Designing a minibinder against riboflavin synthase

The target is riboflavin synthase from Hyphomicrobiales.

Target sequence: MNILFTGIITDVGEIESINLDNGKIKISSIFNHEDIDLGASICCSGICLTVVEKNKFNDNSYFCFEVSQETISRSSVKFWKNHTKINLEKSLKFGDEVGGHLVTGHVDYLGEIDSIIKSKNSNVFKIKYPNKYKKFVASKGSICLDGISLTINDVFDDFFSVNIIPHTEENTSWSSVSKGDSVNIEFDVLARYVSRQLEERL

Starting binder sequence: SEARRRARRLARRLISEFARDFRRKLARRKGGVTVRAVVEVYNEVRAEYRDEMRRAGVPADAPEWLQLEFGILAELARVLPEL

Predicted complex (target, then binder):
């Protein structure tokens, strides 16, 4: 089954427990565990993970995942610890709006927040990335950062910028990020597809 | 229902117009056909079409949003080899 997301975050969960040696992760959420089957996919800060266990305790659901060592090494998972905030999105269903863009939950690169410039209506985040990916980063294009669908403002050789309005900042893990923090980056699948098609003609 | 039929007709019309609207916008850009230009123009047309759907009152949970999304992606795939 093809699993897709939109980059619209519907809950900010927390790491309840994590063991990086065996890749077992438990995340708390306000999602109703009865709505999520074992084997279903949840996008966790940009990483598509499969639910292998679920339970409920008090008013929270808890979902357990198993993460490969490859995913740990090439994503922010290697920095996750108890109480780390995790952006959560259930997989796209028929009838859902694509409020952001098509997101796969497969991290392309582990980027870094270069700087945050505060303004009265939004914050401008500069995200550092390798210049080799510049062809996938277009002004007014989409990008997925920690599972969040965002519109790209400015593009430079070594970084690009996004504007984060208060609503998005307050309702995602980005309420608590700082300069130097790692960021899971997924480039727009559209840009990858177009790049492949044009390269085949060159 | 009538609202659903209107939404479906709007999505189909927008999809059918995509190749023309995309080619028109792309042709006005300087610098030739690049990944960046194609992606920027695609996103501009997509944004305009989504605005039309919103103005027409298409409910947020209507399946026509996915119909539009995949329809214009399919049209782009059809147009790319011809550029």
């Amino acid at each position: 089954m093809n699993i897709l997301f939109t980059g619209i975050i519907t809950d900010v969960g927390e790491i309840e427990s994590i063991n990086l040696d065996n890749g077992k992760i438990k995340i708390s959420s306000i999602f109703n565990h009865e709505d999520i089957d074992l084997g279903a996919s949840i996008c966790c800060s940009g990483i598509c993970l499969t639910v292998v266990e679920k339970n409920k305790f008090n008013d929270n659901s808890y979902f357990c995942f198993e993460v490969s060592q490859e995913t740990i090494s090439r994503s922010s998972v290697k920095f996750w610890k108890n109480h780390t905030k995790i952006n959560l999105e259930k997989s796209l269903k028929f009838g859902d709006e694509v409020g952001g863009h098509l997101v796969t939950g497969h991290v392309d690169y582990l980027g870094e927040i270069d700087s945050i410039i505060k303004s009265k209506n939004s914050n401008v985040f500069k995200i550092k990335y390798p210049n080799k990916y510049k062809k996938f980063v277009a002004s007014k294009g989409s990008i997925c950062l920690d599972g969040i669908s965002l519109t790209i403002n400015d593009v430079f050789d070594d970084f690009f910028s996004v504007n984060i309005i208060p609503h998005t900042e307050e309702n995602t893990s980005w309420s608590s990020v700082s300069k130097g923090d790692s960021v899971n980056i997924e480039f727009d699948v559209l840009a990858r597809y177009v790049s492949r098609q044009l390269e085949e003609r060159l | 229902s009538e609202a659903r039929r209107r939404a479906r007709r709007l999505a189909r019309r927008l999809i059918s117009e995509f190749a023309r609207d995309f080619r028109r916008k792309l042709a006005r850009r300087k610098g030739g056909v690049t990944v960046r230009a194609v992606v920027e123009v695609y996103n501009e047309v997509r944004a305009e079409y989504r605005d039309e759907m919103r103005r027409a009152g298409v409910p947020a949970d209507a399946p026509e949003w996915l119909q539009l999304e995949f329809g214009i992606l399919a049209e782009l795939a059809r147009v790319l080899p011809e550029l």

All structures and binding changes here come from a computer model's assessment of each variant's interface, not from measurement.

1. Problem: With the starting binder as the template, what happens on mutating alanine 77 to valine in helix 3? Solution: Predicted binding is essentially unchanged, and the template is kept. Ala77 rests against the target's Tyr193, but the variant cannot be placed reliably, so how valine would meet that ring is uncertain.

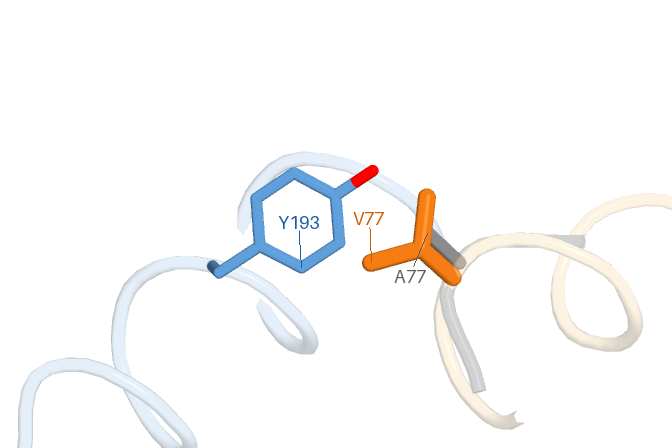
Alanine 77 (gray) to valine (orange), beside the target's Tyr193 (blue). In every panel, a dashed line is a polar contact in that particular model; some don't hold up in repeat predictions, and the text doesn't count them.

2. Problem: What comes of mutating asparagine 43 to phenylalanine in helix 2, with tryptophan 65 to phenylalanine and glutamate 69 to aspartate in helix 3? Solution: The combination is predicted to be harmful and is dropped. In the template, Asn43 grazes the target's Lys140, Gly141, Ser142 and Leu190, Trp65 lies against its Glu97, and Glu69 meets its Val98 and Leu102. The variant has no dependable modelled arrangement, and no single mutation can be blamed.

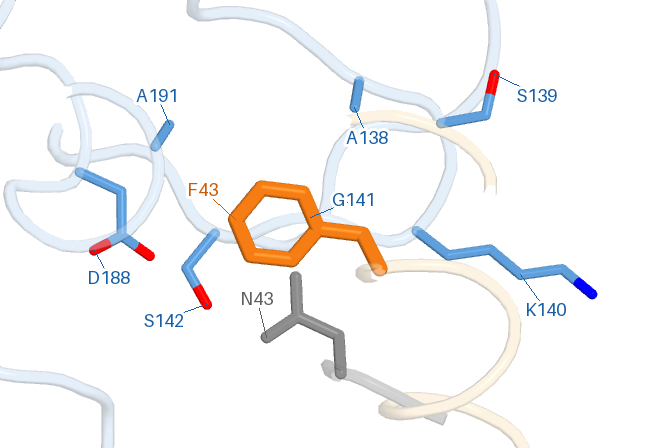
Asparagine 43 to phenylalanine, with target residues including Lys140, Gly141 and Ser142.

3. Problem: How does the binder fare with lysine 30 to arginine in a loop, glutamate 48 to aspartate in helix 2 and tryptophan 65 to arginine in helix 3? Solution: The mutations are predicted to be harmless but bring no gain, so the template stays. Positions 30 and 48 have no lasting target contact before or after. Arg65 gives up tryptophan's contact with target Glu97, which suggests that this contact is dispensable.

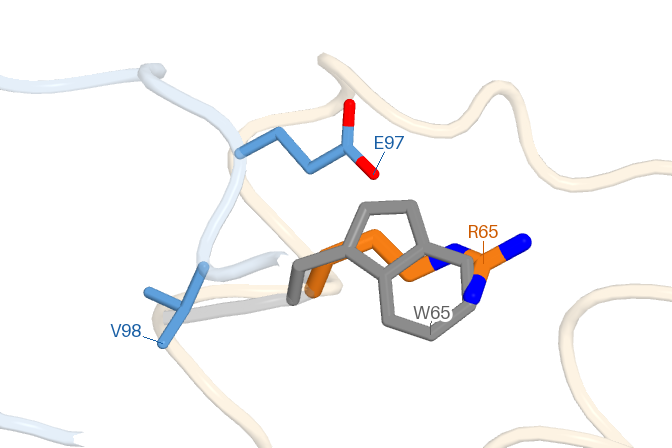
Tryptophan 65 to arginine, with the target's Glu97 and Val98.

4. Problem: What is the effect of glutamate 40 to glutamine in helix 2, together with aspartate 61 to asparagine in a loop? Solution: The modelled interaction gets stronger, and this variant becomes the template. Before and after, position 40 only brushes the target's Ala138 and Ser139, and position 61 its Gly95. Both mutations remove a negative charge while preserving shape, but the contacts do not explain the gain or show which one matters.

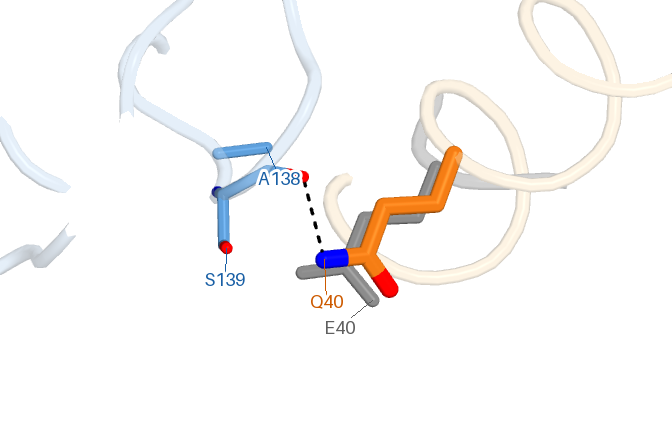
Glutamate 40 to glutamine, with the target's Ala138 and Ser139.

5. Problem: What follows from glutamate 44 to proline and arginine 46 to tyrosine in helix 2, plus glutamate 69 to lysine in helix 3? Solution: Predicted binding stays level, and the template is retained. Position 44 loses a faint contact with target Lys140, position 46 loses its hydrogen bond to the backbone of target Gly100, and position 69 moves from target Val98 to Leu102. New contacts may compensate: binder Asn43 hydrogen-bonds to the backbone of target Lys140, and binder Arg54 forms a salt bridge with target Glu97.

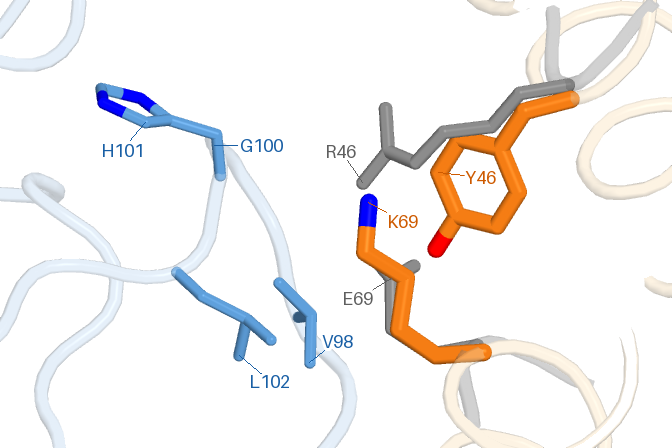
Arginine 46 to tyrosine and glutamate 69 to lysine, with the target's Val98, Gly100, His101 and Leu102.

6. Problem: How do threonine 34 to serine in a loop and valine 38 to tyrosine in helix 2 affect the complex? Solution: Together they are predicted to weaken binding, and neither is kept. Thr34 skims the target's Leu198, while Val38 sits against its Val194. A bulky tyrosine may not fit where the compact valine does, but the variant's placement is uncertain and the mutations are not tested separately.

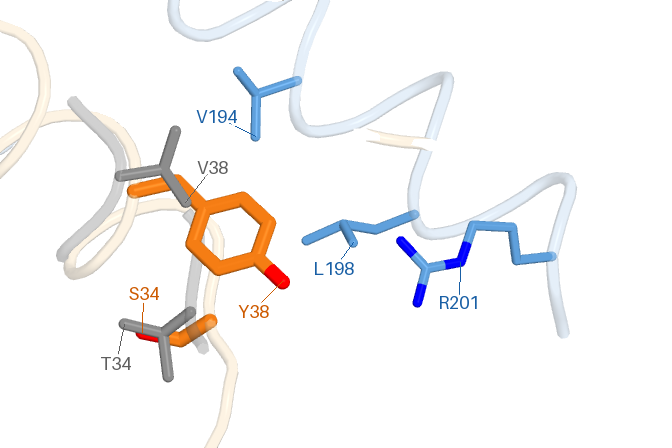
Valine 38 to tyrosine and threonine 34 to serine, with the target's Val194, Leu198 and Arg201.

7. Problem: What does arginine 36 to lysine do in helix 2? Solution: It leaves predicted binding about the same, so Arg36 remains. Both side chains lie against the target's Ala138. Lysine avoids arginine's close approach to the like-charged target Lys134, so that repulsion appears to cost little.

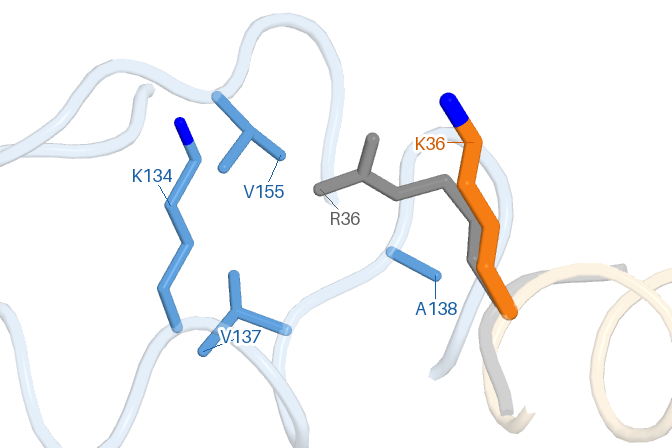
Arginine 36 to lysine, with the target's Lys134, Val137, Ala138 and Val155.

8. Problem: What happens with tryptophan 65 to tyrosine in helix 3? Solution: The mutation is predicted to be harmless, without displacing the template. Trp65 only just reaches the target's Asp96 and Glu97, and the smaller tyrosine makes no consistent contact. As with arginine here, the result suggests that this position contributes little.

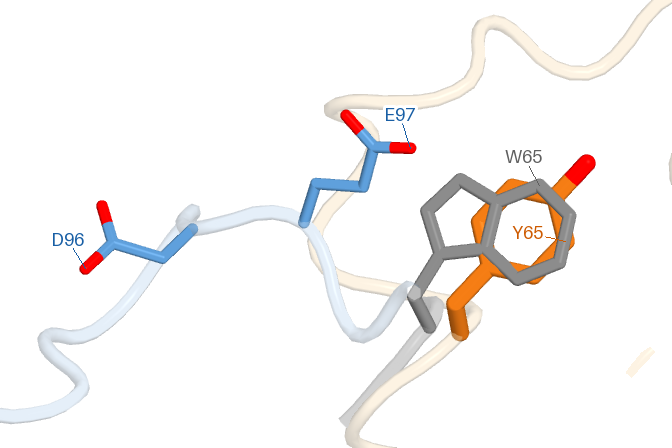
Tryptophan 65 to tyrosine, with the target's Asp96 and Glu97.

9. Problem: What results from glutamine 40 to glutamate in helix 2, paired with leucine 66 to alanine in helix 3? Solution: The modelled interaction is about as strong as before, and the template stands. Position 40 keeps its light contact with the target's Ala138 and Ser139. Leu66 skirts the target loop from Leu92 to Val98, whereas Ala66 settles against Gly95 within it. A large side chain seems unnecessary there, though the two mutations could offset each other.

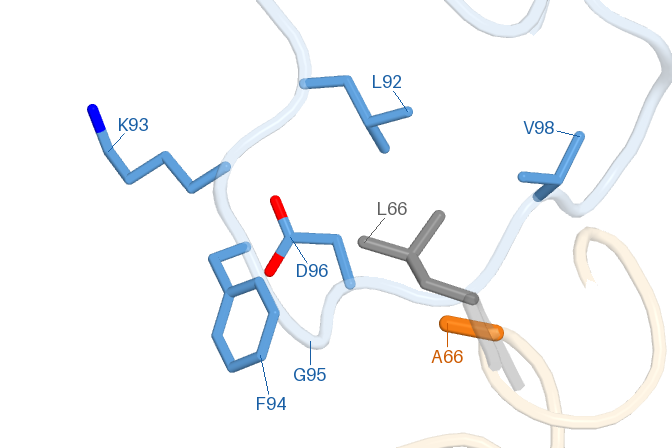
Leucine 66 to alanine, with target residues including Leu92, Gly95 and Val98.

10. Problem: How does the design respond to valine 39 to alanine in helix 2? Solution: Predicted binding is reduced, so Val39 stays. Its branched side chain nestles against the target's Leu190 and Ala191. Alanine probably covers too little of this hydrophobic patch, although the variant gives no reliable structure to confirm it.

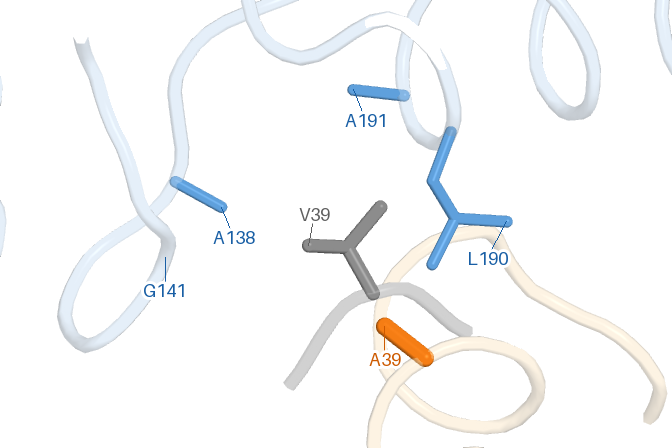
Valine 39 to alanine, with the target's Ala138, Gly141, Leu190 and Ala191.

11. Problem: What is the outcome of phenylalanine 70 to glutamine in helix 3? Solution: The modelled interaction gets weaker, and the mutation is discarded. Phe70 presses against the target's Leu102, while glutamine finds no stable partner. The likely cost is the loss of a hydrophobic contact that a polar amide replaces poorly.

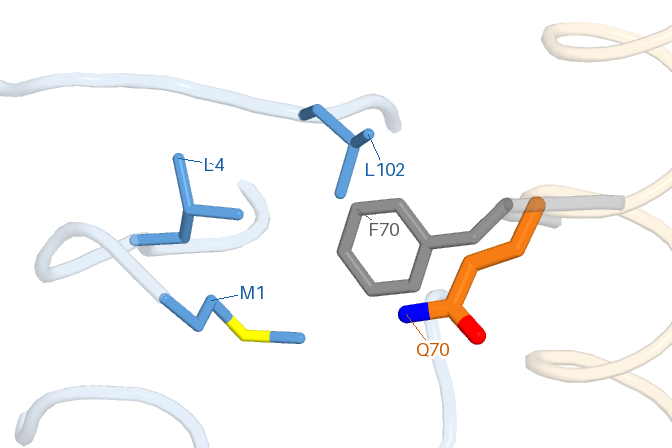
Phenylalanine 70 to glutamine, with the target's Met1, Leu4 and Leu102.

12. Problem: How does the design respond to tyrosine 42 to valine in helix 2? Solution: This mutation is predicted to be helpful and enters the template. Tyr42 leans on the target's Leu190, whereas Val42 merely grazes its Val194, and the binder shifts position. Binder Val35 trades target Val194 for Leu198, binder Val38 also reaches Leu198, and binder Arg36 comes against target Lys134. Removing the large ring may let the helix seat better, with the benefit arising at neighbouring positions.

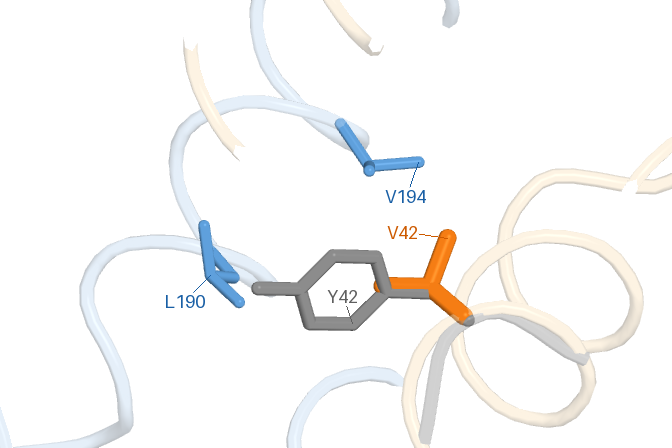
Tyrosine 42 to valine, with the old binder overlaid on the new pose beside the target's Leu190 and Val194.

13. Problem: What does glutamate 69 to aspartate in helix 3 do on its own? Solution: Predicted binding is improved, giving a new template. Both acids contact the target's Leu102. Meanwhile binder Arg46 gains a hydrogen bond to target Ser142, losing its salt bridge with target Asp188 and its contact with target Leu190. The contacts leave unclear why this exchange is favourable. The same mutation was part of variant 2, on an earlier template, so a group's outcome need not apply to each member.

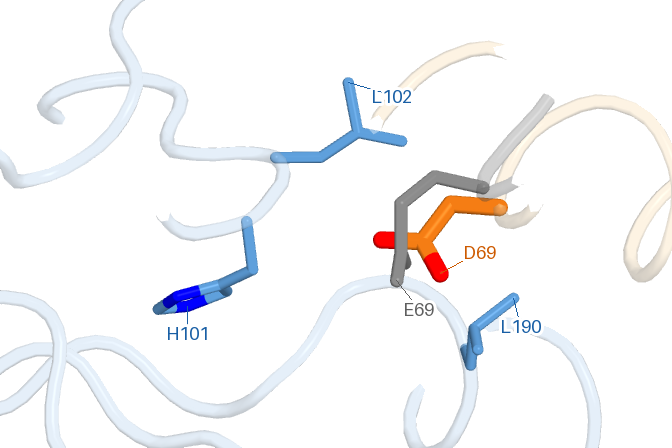
Glutamate 69 to aspartate, with the target's His101, Leu102 and Leu190.

14. Problem: What comes of valine 33 to leucine in a loop, with tryptophan 65 to tyrosine and phenylalanine 70 to leucine in helix 3? Solution: The set is predicted to strengthen binding, and all three are carried forward. The longer Leu33 rests on the target's Leu202, which valine scarcely reached. Tyr65 loses tryptophan's marginal contacts. Leu70 gives up target Leu4 but, unlike glutamine, holds on to target Leu102. Better hydrophobic contact at position 33 is a plausible contributor, though no variant isolates it.

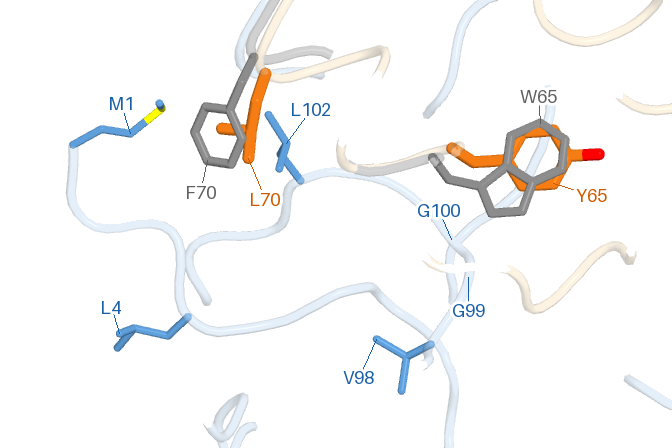
Phenylalanine 70 to leucine and tryptophan 65 to tyrosine, with target residues including Leu4, Val98 and Leu102.

15. Problem: What is the effect of asparagine 43 to alanine in helix 2 and alanine 77 to glutamate in helix 3? Solution: The modelled interaction gets stronger, and both join the template. Asn43 sits against the target's Ala138 and Gly141, while alanine touches that stretch only lightly. Binder Gln40 now lies against target Ala138 and hydrogen-bonds to the backbone of target Ser139, and binder Arg36 leaves target Lys135. Glu77 preserves the contact with target Tyr193. A smaller residue at 43 may let Gln40 settle in, but either mutation could be responsible.

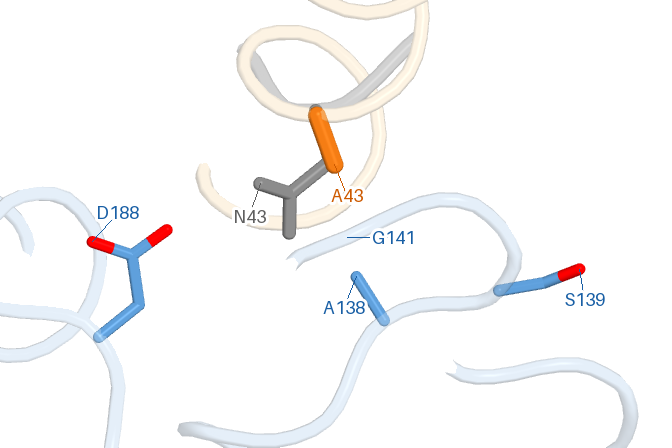
Asparagine 43 to alanine, with the target's Ala138, Ser139, Gly141 and Asp188.

Variant 15 is the best design overall, with a confidently modelled interface and predicted binding far better than the starting binder's.

Final binder sequence: SEARRRARRLARRLISEFARDFRRKLARRKGGLTVRAVVQVVAEVRAEYRDEMRRAGVPANAPEYLQLDLGILAELERVLPEL

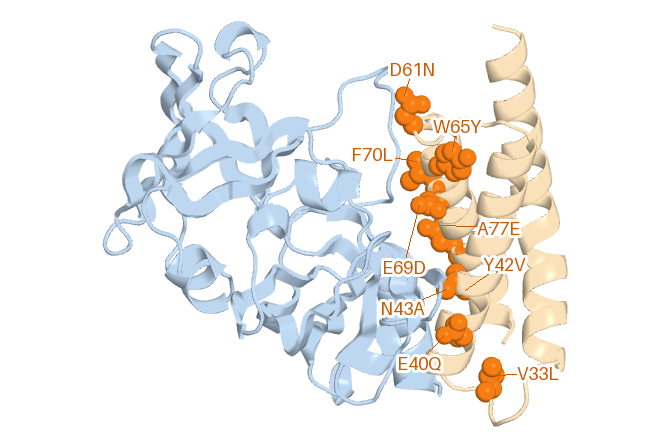
The final complex, with the target in pale blue, the binder in pale orange and side chains that differ from the start as orange spheres.

The predictions favor a binder that covers the target's helix from Leu190 to Leu198, and Leu202 beyond it, with aliphatic side chains. Binder Leu33, Val35, Val38 and Val39 supply part of this surface, and Ile72, Leu73, Leu76, Leu80 and Leu83 supply more, although the latter group is never mutated. Binder Glu77 also rests on target Tyr193. At the target's Leu102, the preferred partners are a hydrophobic residue at binder position 70 and the short aspartate at 69.

Polar contacts in the final model go mostly to the target's backbone: from binder Arg36 to Lys134 and Val137, from Gln40 to Ser139, and from Arg50 to Gly100. Binder Arg46 bonds to target Ser142, while the binder's own backbone bonds to target Val98 at position 61 and to target Arg201 at positions 80 and 83.

Small side chains are favored at binder position 42 and possibly 43, and position 65 tolerates quite different residues. The predictions argue against shrinking Val39 to alanine, placing polar glutamine at 70 and, less certainly, putting a bulky ring at 38.